# Shaping a helical minibinder against CysO-cysteine peptidase

Target, CysO-cysteine peptidase (possibly a single domain of it): MIIDRDIIEQMIAHAEQEAPIEACGYLAGIGGRVTRRYPLTNAEGREDHYTADPVEQFAVHKAVRQEGLEILAAYHSHPVTPARPSAEDIRLAHDPDLLYIIVSLAGEKKSVKGFYIREGEVSEEPLVVES

Starting minibinder, 66 residues: MSKEEEQMEKDIEKVVKQIMKYYESKYKDKDKAKEKTRELYDRILDRFDGKEARIVARVLDKVLGQ

The site centered on a target helix bearing Pro54, Val55, Gln57, Phe58, His61, Lys62 and Arg65. Beside it lay loop residues including Glu44, His49, Thr51 and Asp53, and a further patch around Glu88, Arg91, Leu92, His94 and Asp95. The binder laid its first helix across this surface, supported by its second and third.

All structures and binding effects described here came from computation, not from measurement. Each step mutated the baseline, meaning the best design up to that point, and was compared with it.

## The ends of helix 1 and the contact from helix 2

Step 1 made Gln7→Asp and Lys26→Arg, at opposite ends of the binder's first helix. Gln7 had rested against target Arg65, and Lys26 had formed a salt bridge with target Glu44. The pair outperformed the starting design in silico and became the baseline. Asp7 added a salt bridge to Arg65, Arg26 kept the one to Glu44, and binder Gln18 gained a hydrogen bond to target Gln57. Better charge pairing may have helped, but neither mutation was tested alone.

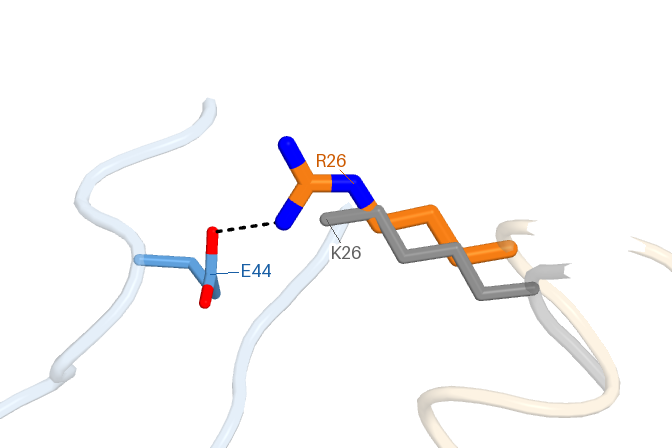
Lys26→Arg beside target Glu44, with the old side chain in gray, the new one in orange and target residues in blue. Only one of the repeated predictions is pictured each time, with dashes for its possible hydrogen bonds; the text follows the consensus of the predictions, so the two can differ.

Step 2 introduced Leu40→Phe in helix 2, where the leucine had only grazed target Pro54. The variant underperformed badly in silico and was discarded. No reliable binding pose emerged. A rigid aromatic ring may have been too bulky for this spot, crowding either the interface or the binder's own helices.

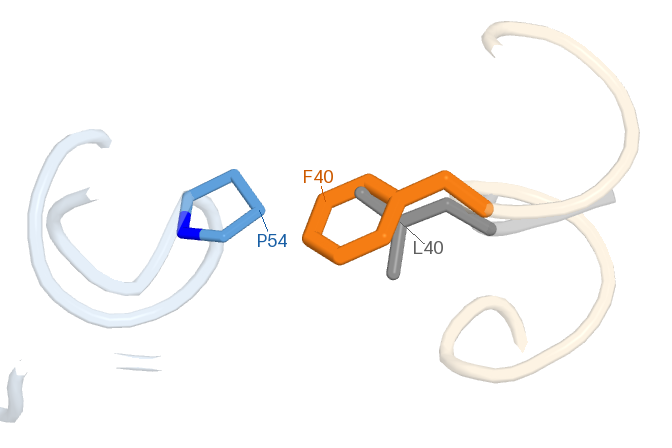
Leu40→Phe near target Pro54.

## Charged contacts along the target helix

Step 3 combined Asp7→Glu with Arg47→Trp. Asp7 had paired with target Arg65, while Arg47, in helix 2, had bridged to target Asp53 and leaned on Val55. In silico, the result fell far below the baseline, which was retained. The complex could not be modelled with confidence. Tryptophan cannot replace arginine's charge, a plausible cause, although the longer acid at position 7 may also have contributed.

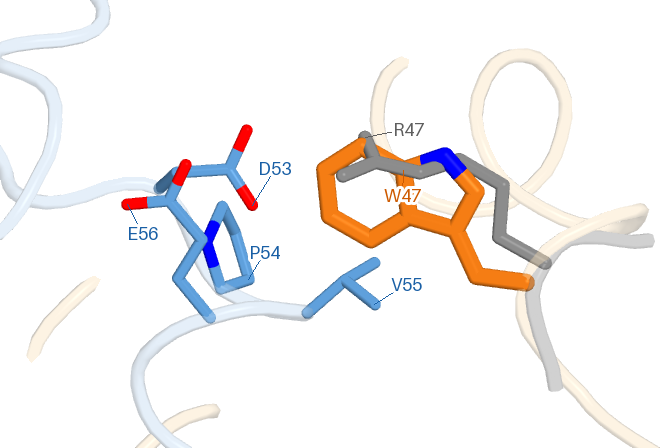
Arg47→Trp, laid onto the earlier design's pose, with target Asp53, Pro54, Val55 and Glu56.

Step 4 brought Asp11→Gln and Lys21→His to helix 1. Asp11 had packed against target Phe58 and His61 and formed a salt bridge with Arg65; Lys21 had lain against target His94. This variant underperformed by a wide margin in silico and was dropped. Its placement on the target was uncertain. Neutralizing Asp11 would have removed a charge partner for Arg65, but that effect could not be separated from the change at position 21.

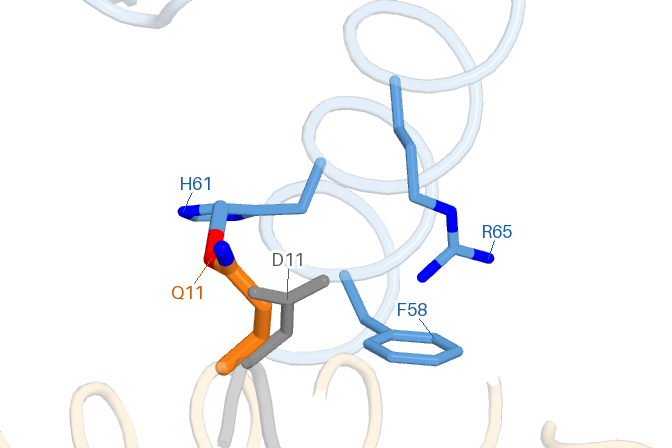
Asp11→Gln with target Phe58, His61 and Arg65.

## Helix 1 from Pro54 to Arg65 of the target

In step 5, the single mutation was Val15→Ile. The valine had sat mid-helix against target Pro54 and Gln57. Isoleucine outperformed it in silico and was carried forward. The new side chain kept those contacts and also reached target Phe58 and His61, although binder Gln18 lost its hydrogen bond to Gln57 and binder Tyr22 lost contact with target His49. The extra methylene probably filled space along the target helix while preserving a branched, nonpolar shape.

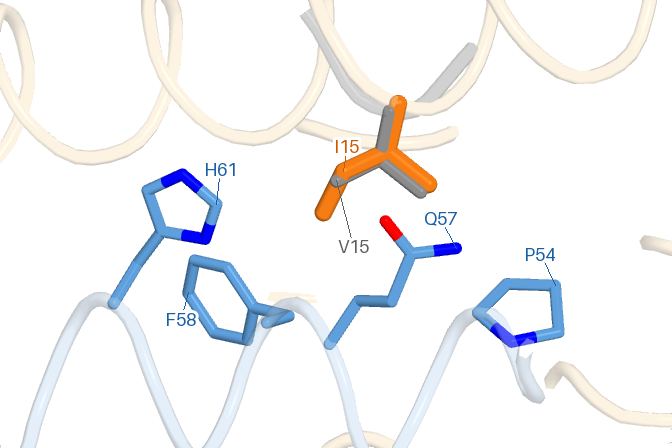
Val15→Ile among target Pro54, Gln57, Phe58 and His61.

Step 6 shortened two side chains through Asp11→Ala and Gln18→Asn. Asp11 had engaged target Phe58, His61 and Arg65, whereas Gln18 had just brushed target Tyr26 and Gln57. The design greatly underperformed in silico, leaving the baseline in place. Ala11 touched only His61, and Asn18 made no lasting contact. Binder Ile15 also lost His61, while Tyr22 regained target His49. The missing salt bridge and thinner central packing were both likely costs.

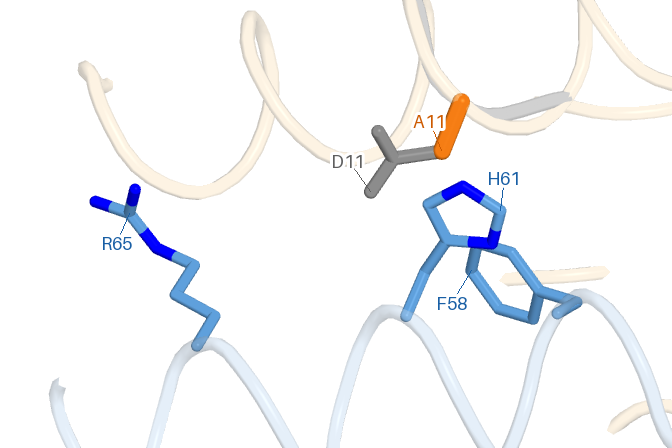
Asp11→Ala with target Phe58, His61 and Arg65.

Step 7 tested Asp7→Ser alone, replacing a residue that had packed and paired with target Arg65. The variant roughly matched the baseline in silico, so Asp7 stayed. Serine still touched Arg65, without a salt bridge. That particular bridge therefore seemed dispensable, perhaps because binder Asp11 also paired with the arginine.

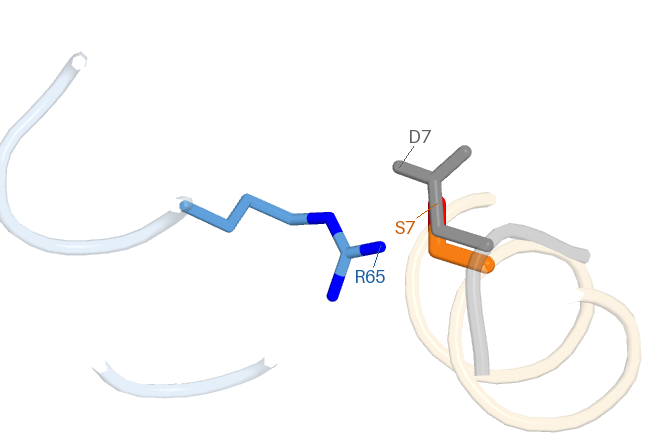
Asp7→Ser beside target Arg65.

Step 8 joined Lys3→Gln to Asp11→Ala. Lys3 had no stable contact with the target, and Asp11 had its packing on target Phe58 and His61 and its bridge to Arg65. The combination underperformed in silico, less severely than that of step 6, and was set aside. Ala11 retained the packing this time but again lacked the bridge. Binder Gln3 skimmed Arg65, Glu4 packed against it, and Tyr22 touched target His49. These additions apparently did not compensate, which suggested that charge mattered at position 11.

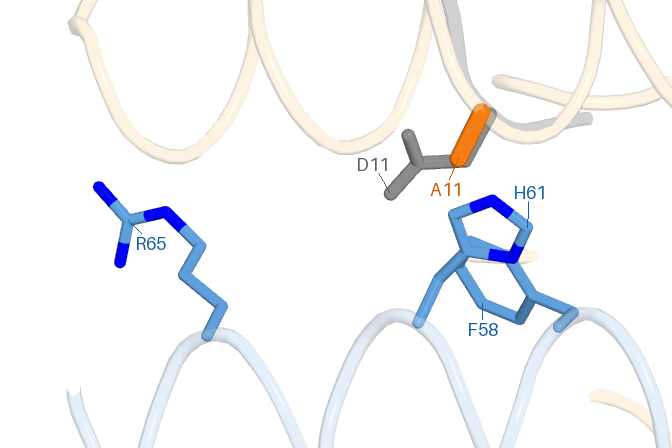
Asp11→Ala, from the variant also carrying Lys3→Gln, with target Phe58, His61 and Arg65.

## Around target Phe58 and the Glu44 loop

Step 9 made Met8→Tyr and Tyr22→Gln in helix 1. Met8 had packed on target Phe58, and Tyr22 on target Glu44. Together they outperformed the baseline in silico, and both were kept. Tyr8 covered Phe58 and extended to target Lys62, while Gln22 only lightly met target Tyr50, Thr51 and Leu92. Binder Arg26 gained a hydrogen bond to Thr51 and no longer sat close to the like-charged target Arg46, and binder Leu40 settled against Pro54. Broader packing at position 8 and more room for Arg26 were both plausible explanations.

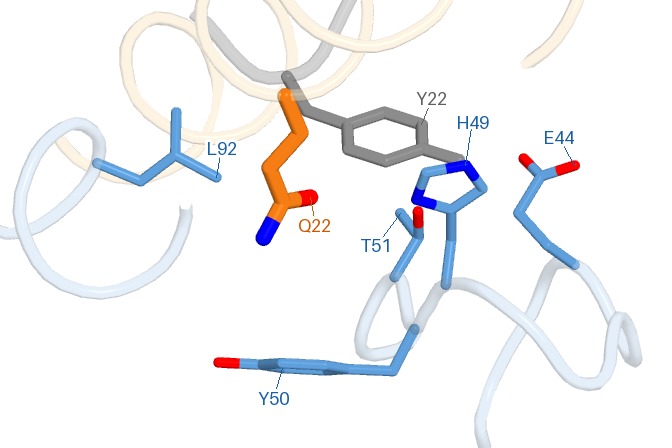
Tyr22→Gln with target Glu44, His49, Tyr50, Thr51 and Leu92.

Step 10 paired Asp7→Glu with Gln22→Tyr. Asp7 had bridged to target Arg65, and Gln22 had made its faint contacts with target Tyr50, Thr51 and Leu92. The variant underperformed heavily in silico and was not kept. Yet Glu7 preserved the bridge, Tyr22 packed against target Glu44, His49, Thr51 and Leu92, and binder Lys21 reached Leu92. Binder Arg26, however, lost its hydrogen bond to Thr51. The ring may have interfered with that bond, though the contacts hardly explained so large a decline.

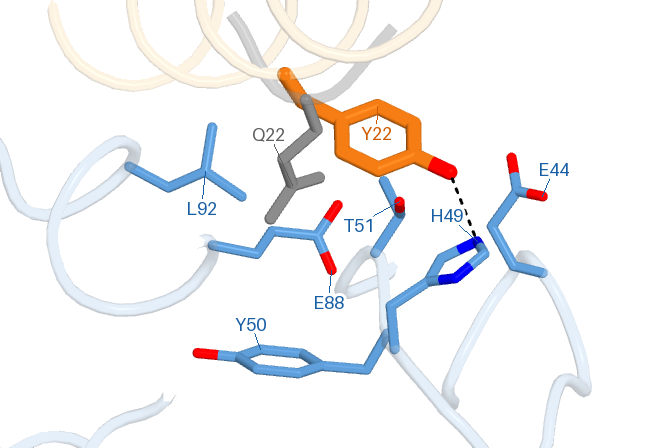
Gln22→Tyr with target Glu44, His49, Tyr50, Thr51, Glu88 and Leu92.

## The periphery

Step 11 made Asp61→Glu in the binder's third helix, at a position with no sustained target contact. In silico performance was essentially unchanged, and the baseline stood. Glutamate likewise stayed clear of the target, so exchanging one acid for another probably had little to affect.

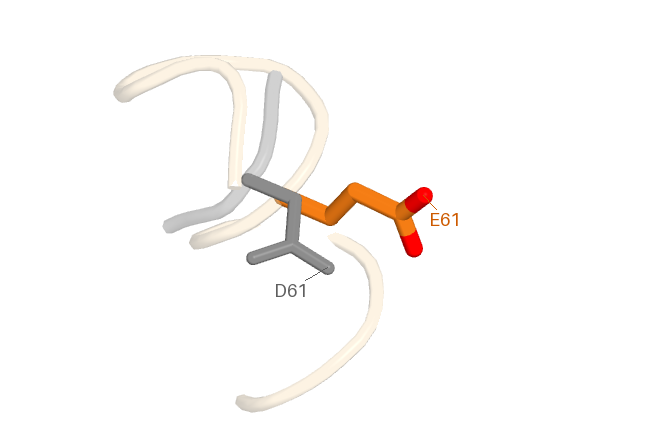
Asp61→Glu, with no target residue near enough to be drawn.

Step 12 combined Ser25→Tyr in helix 1 with Lys32→Ile in helix 2. Ser25 had hydrogen-bonded to target Glu88 and Arg91, while Lys32 had not engaged the target. The variant was about level with the baseline in silico and was not adopted. Tyr25 packed against the same residues, Ile32 remained out of contact, and binder Gln22 packed on target Leu92. Packing may have substituted for hydrogen bonding at this edge.

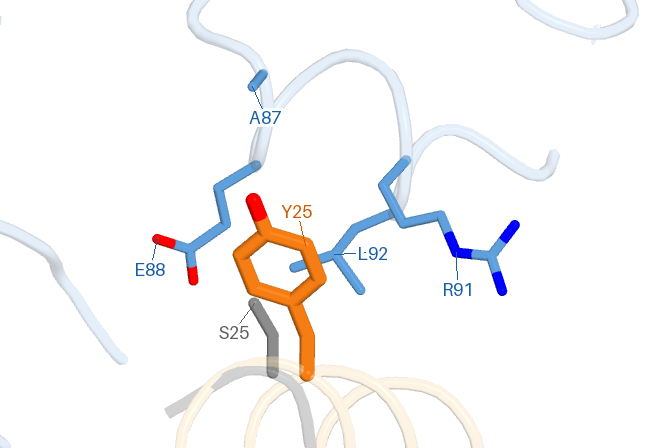
Ser25→Tyr with target Ala87, Glu88, Arg91 and Leu92.

## The surface around target Pro54 and its flanks

Step 13 introduced Ile15→His and Ile44→Trp. Ile15 had contacted target Pro54, Gln57, Phe58 and His61, and Ile44, in helix 2, had covered Pro54 and Val55. The pair drastically underperformed in silico and was rejected. No convincing pose was obtained. A polar ring at position 15 or a much larger one at position 44 could each have disrupted the close nonpolar fit.

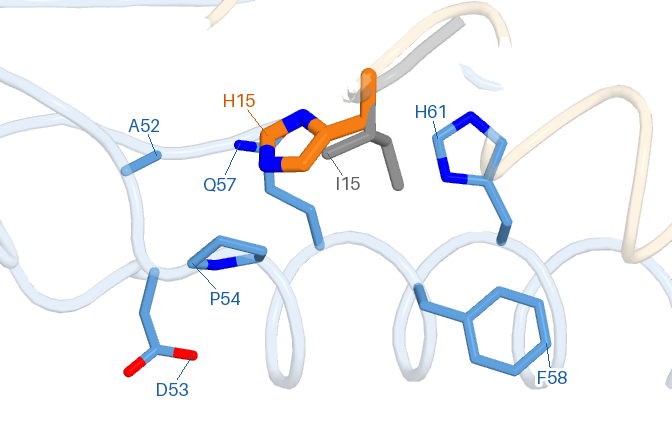
Ile15→His, laid onto the earlier design's pose, with target Ala52, Asp53, Pro54, Gln57, Phe58 and His61.

Step 14 made Arg26→Glu and Leu40→Gly. Arg26 had packed on target Glu44 and His49, with a salt bridge to Glu44 and a hydrogen bond to Thr51; Leu40 had rested on target Pro54. The baseline far outperformed this variant in silico and remained. The binder could not be placed reliably. Glutamate would be expected to repel Glu44, and glycine removes packing and tends to destabilize helices, so either could have been responsible.

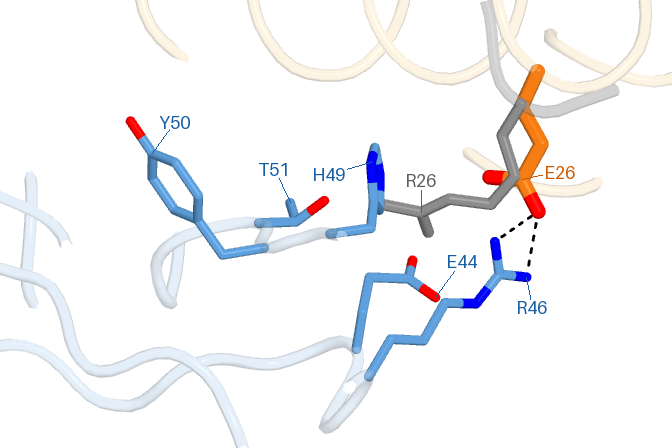
Arg26→Glu with target Glu44, Arg46, His49, Tyr50 and Thr51.

Step 15 coupled Asp7→Glu with Ile15→Phe. Asp7 had paired with target Arg65, and Ile15 had spanned the target helix from Pro54 to His61. In silico the design underperformed sharply, and neither mutation was retained. Glu7 kept its bridge, and Phe15 touched target Gln57, Phe58 and His61, but neither Phe15 nor binder Ile19 now packed on Pro54. Binder Lys14 lost a salt bridge to target Asp95, Ser25 lost its bond to target Glu88, and Arg26 approached target Arg46. New hydrogen bonds from binder Gln18 and Gln22, to target Gln57 and Thr51 respectively, did not offset this. The larger ring may have shifted helix 1, although Glu7 could have shared the blame.

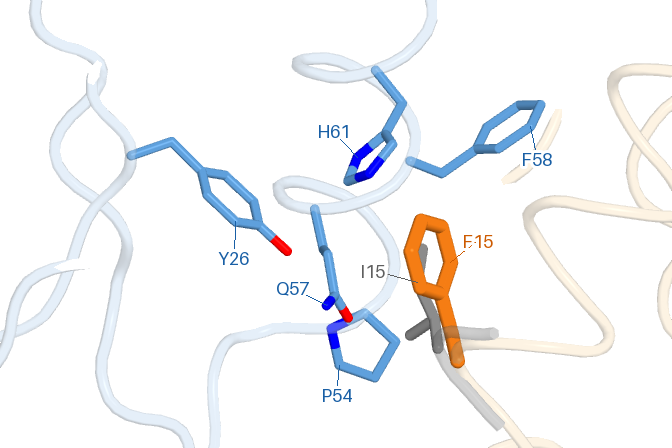
Ile15→Phe with target Tyr26, Pro54, Gln57, Phe58 and His61.

Step 16 restored two starting residues through Asp7→Gln and Gln22→Tyr. Asp7 had bridged to target Arg65, and Gln22 had lain loosely by target Tyr50, Thr51 and Leu92. The reversions underperformed by a large margin in silico and were abandoned. They gave no dependable pose, even though both residues had been accommodated in the starting design. Their effect presumably depended on the mutations acquired since.

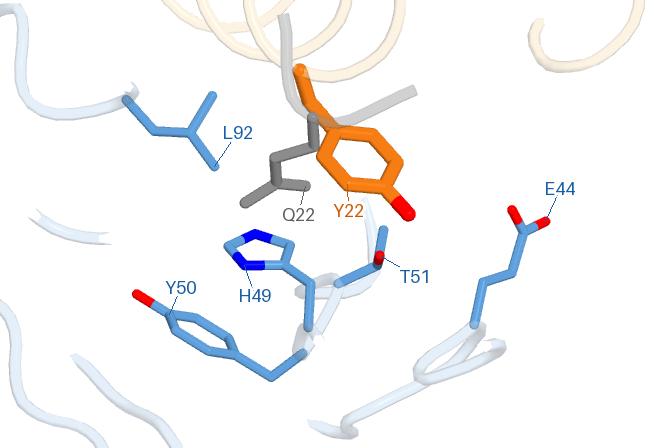
Gln22→Tyr, from the variant also carrying Asp7→Gln, with target Glu44, His49, Tyr50, Thr51 and Leu92.

## What the target wanted from a binder

The best design came from step 9 and carried Gln7→Asp, Met8→Tyr, Val15→Ile, Tyr22→Gln and Lys26→Arg. It far outperformed the starting design in silico, with a confidently predicted interface.

Final minibinder: MSKEEEDYEKDIEKIVKQIMKQYESRYKDKDKAKEKTRELYDRILDRFDGKEARIVARVLDKVLGQ

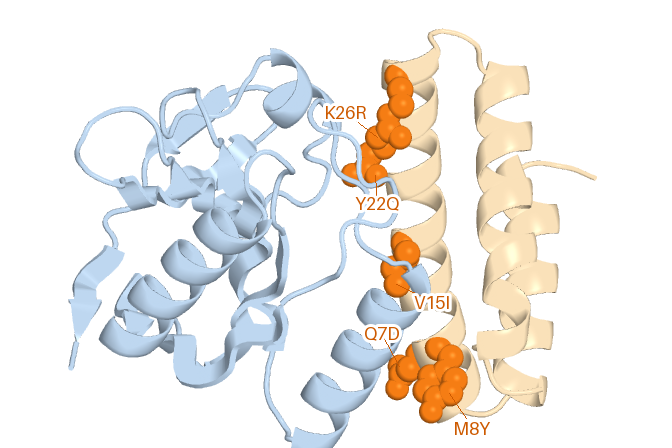
The final complex, with the target in pale blue, the binder in pale orange and side chains that differ from the start as orange spheres.

The predictions favored a closely fitted hydrophobic center. Binder Ile15, Ile19, Leu40, Tyr41 and Ile44 surrounded target Pro54, while Tyr8, Ile12, Ile15 and Phe48 covered target Phe58. Isoleucine at position 15 was the only gain traced to a single mutation.

Around that center, the favored design offered complementary charges: binder Asp11 for target Arg65, Arg26 for Glu44, Arg47 for Asp53, Glu52 for Lys62 and Lys14 for Asp95, although the last two pairings were never probed by mutating them. Small polar residues, aspartate or serine, suited position 7, and glutamine accompanied the best result at position 22. Binder positions 25, 32 and 61 tolerated the changes tried without gain.

The predictions argued most directly against phenylalanine at binder position 40. Evidence from paired mutations also cautioned against rings at positions 15 and 44, glycine at 40, loss of the charges at 11, 26 or 47, glutamate at 7, and a return to tyrosine at 22. Added bulk was favored only where it appeared to fit without displacing neighboring contacts.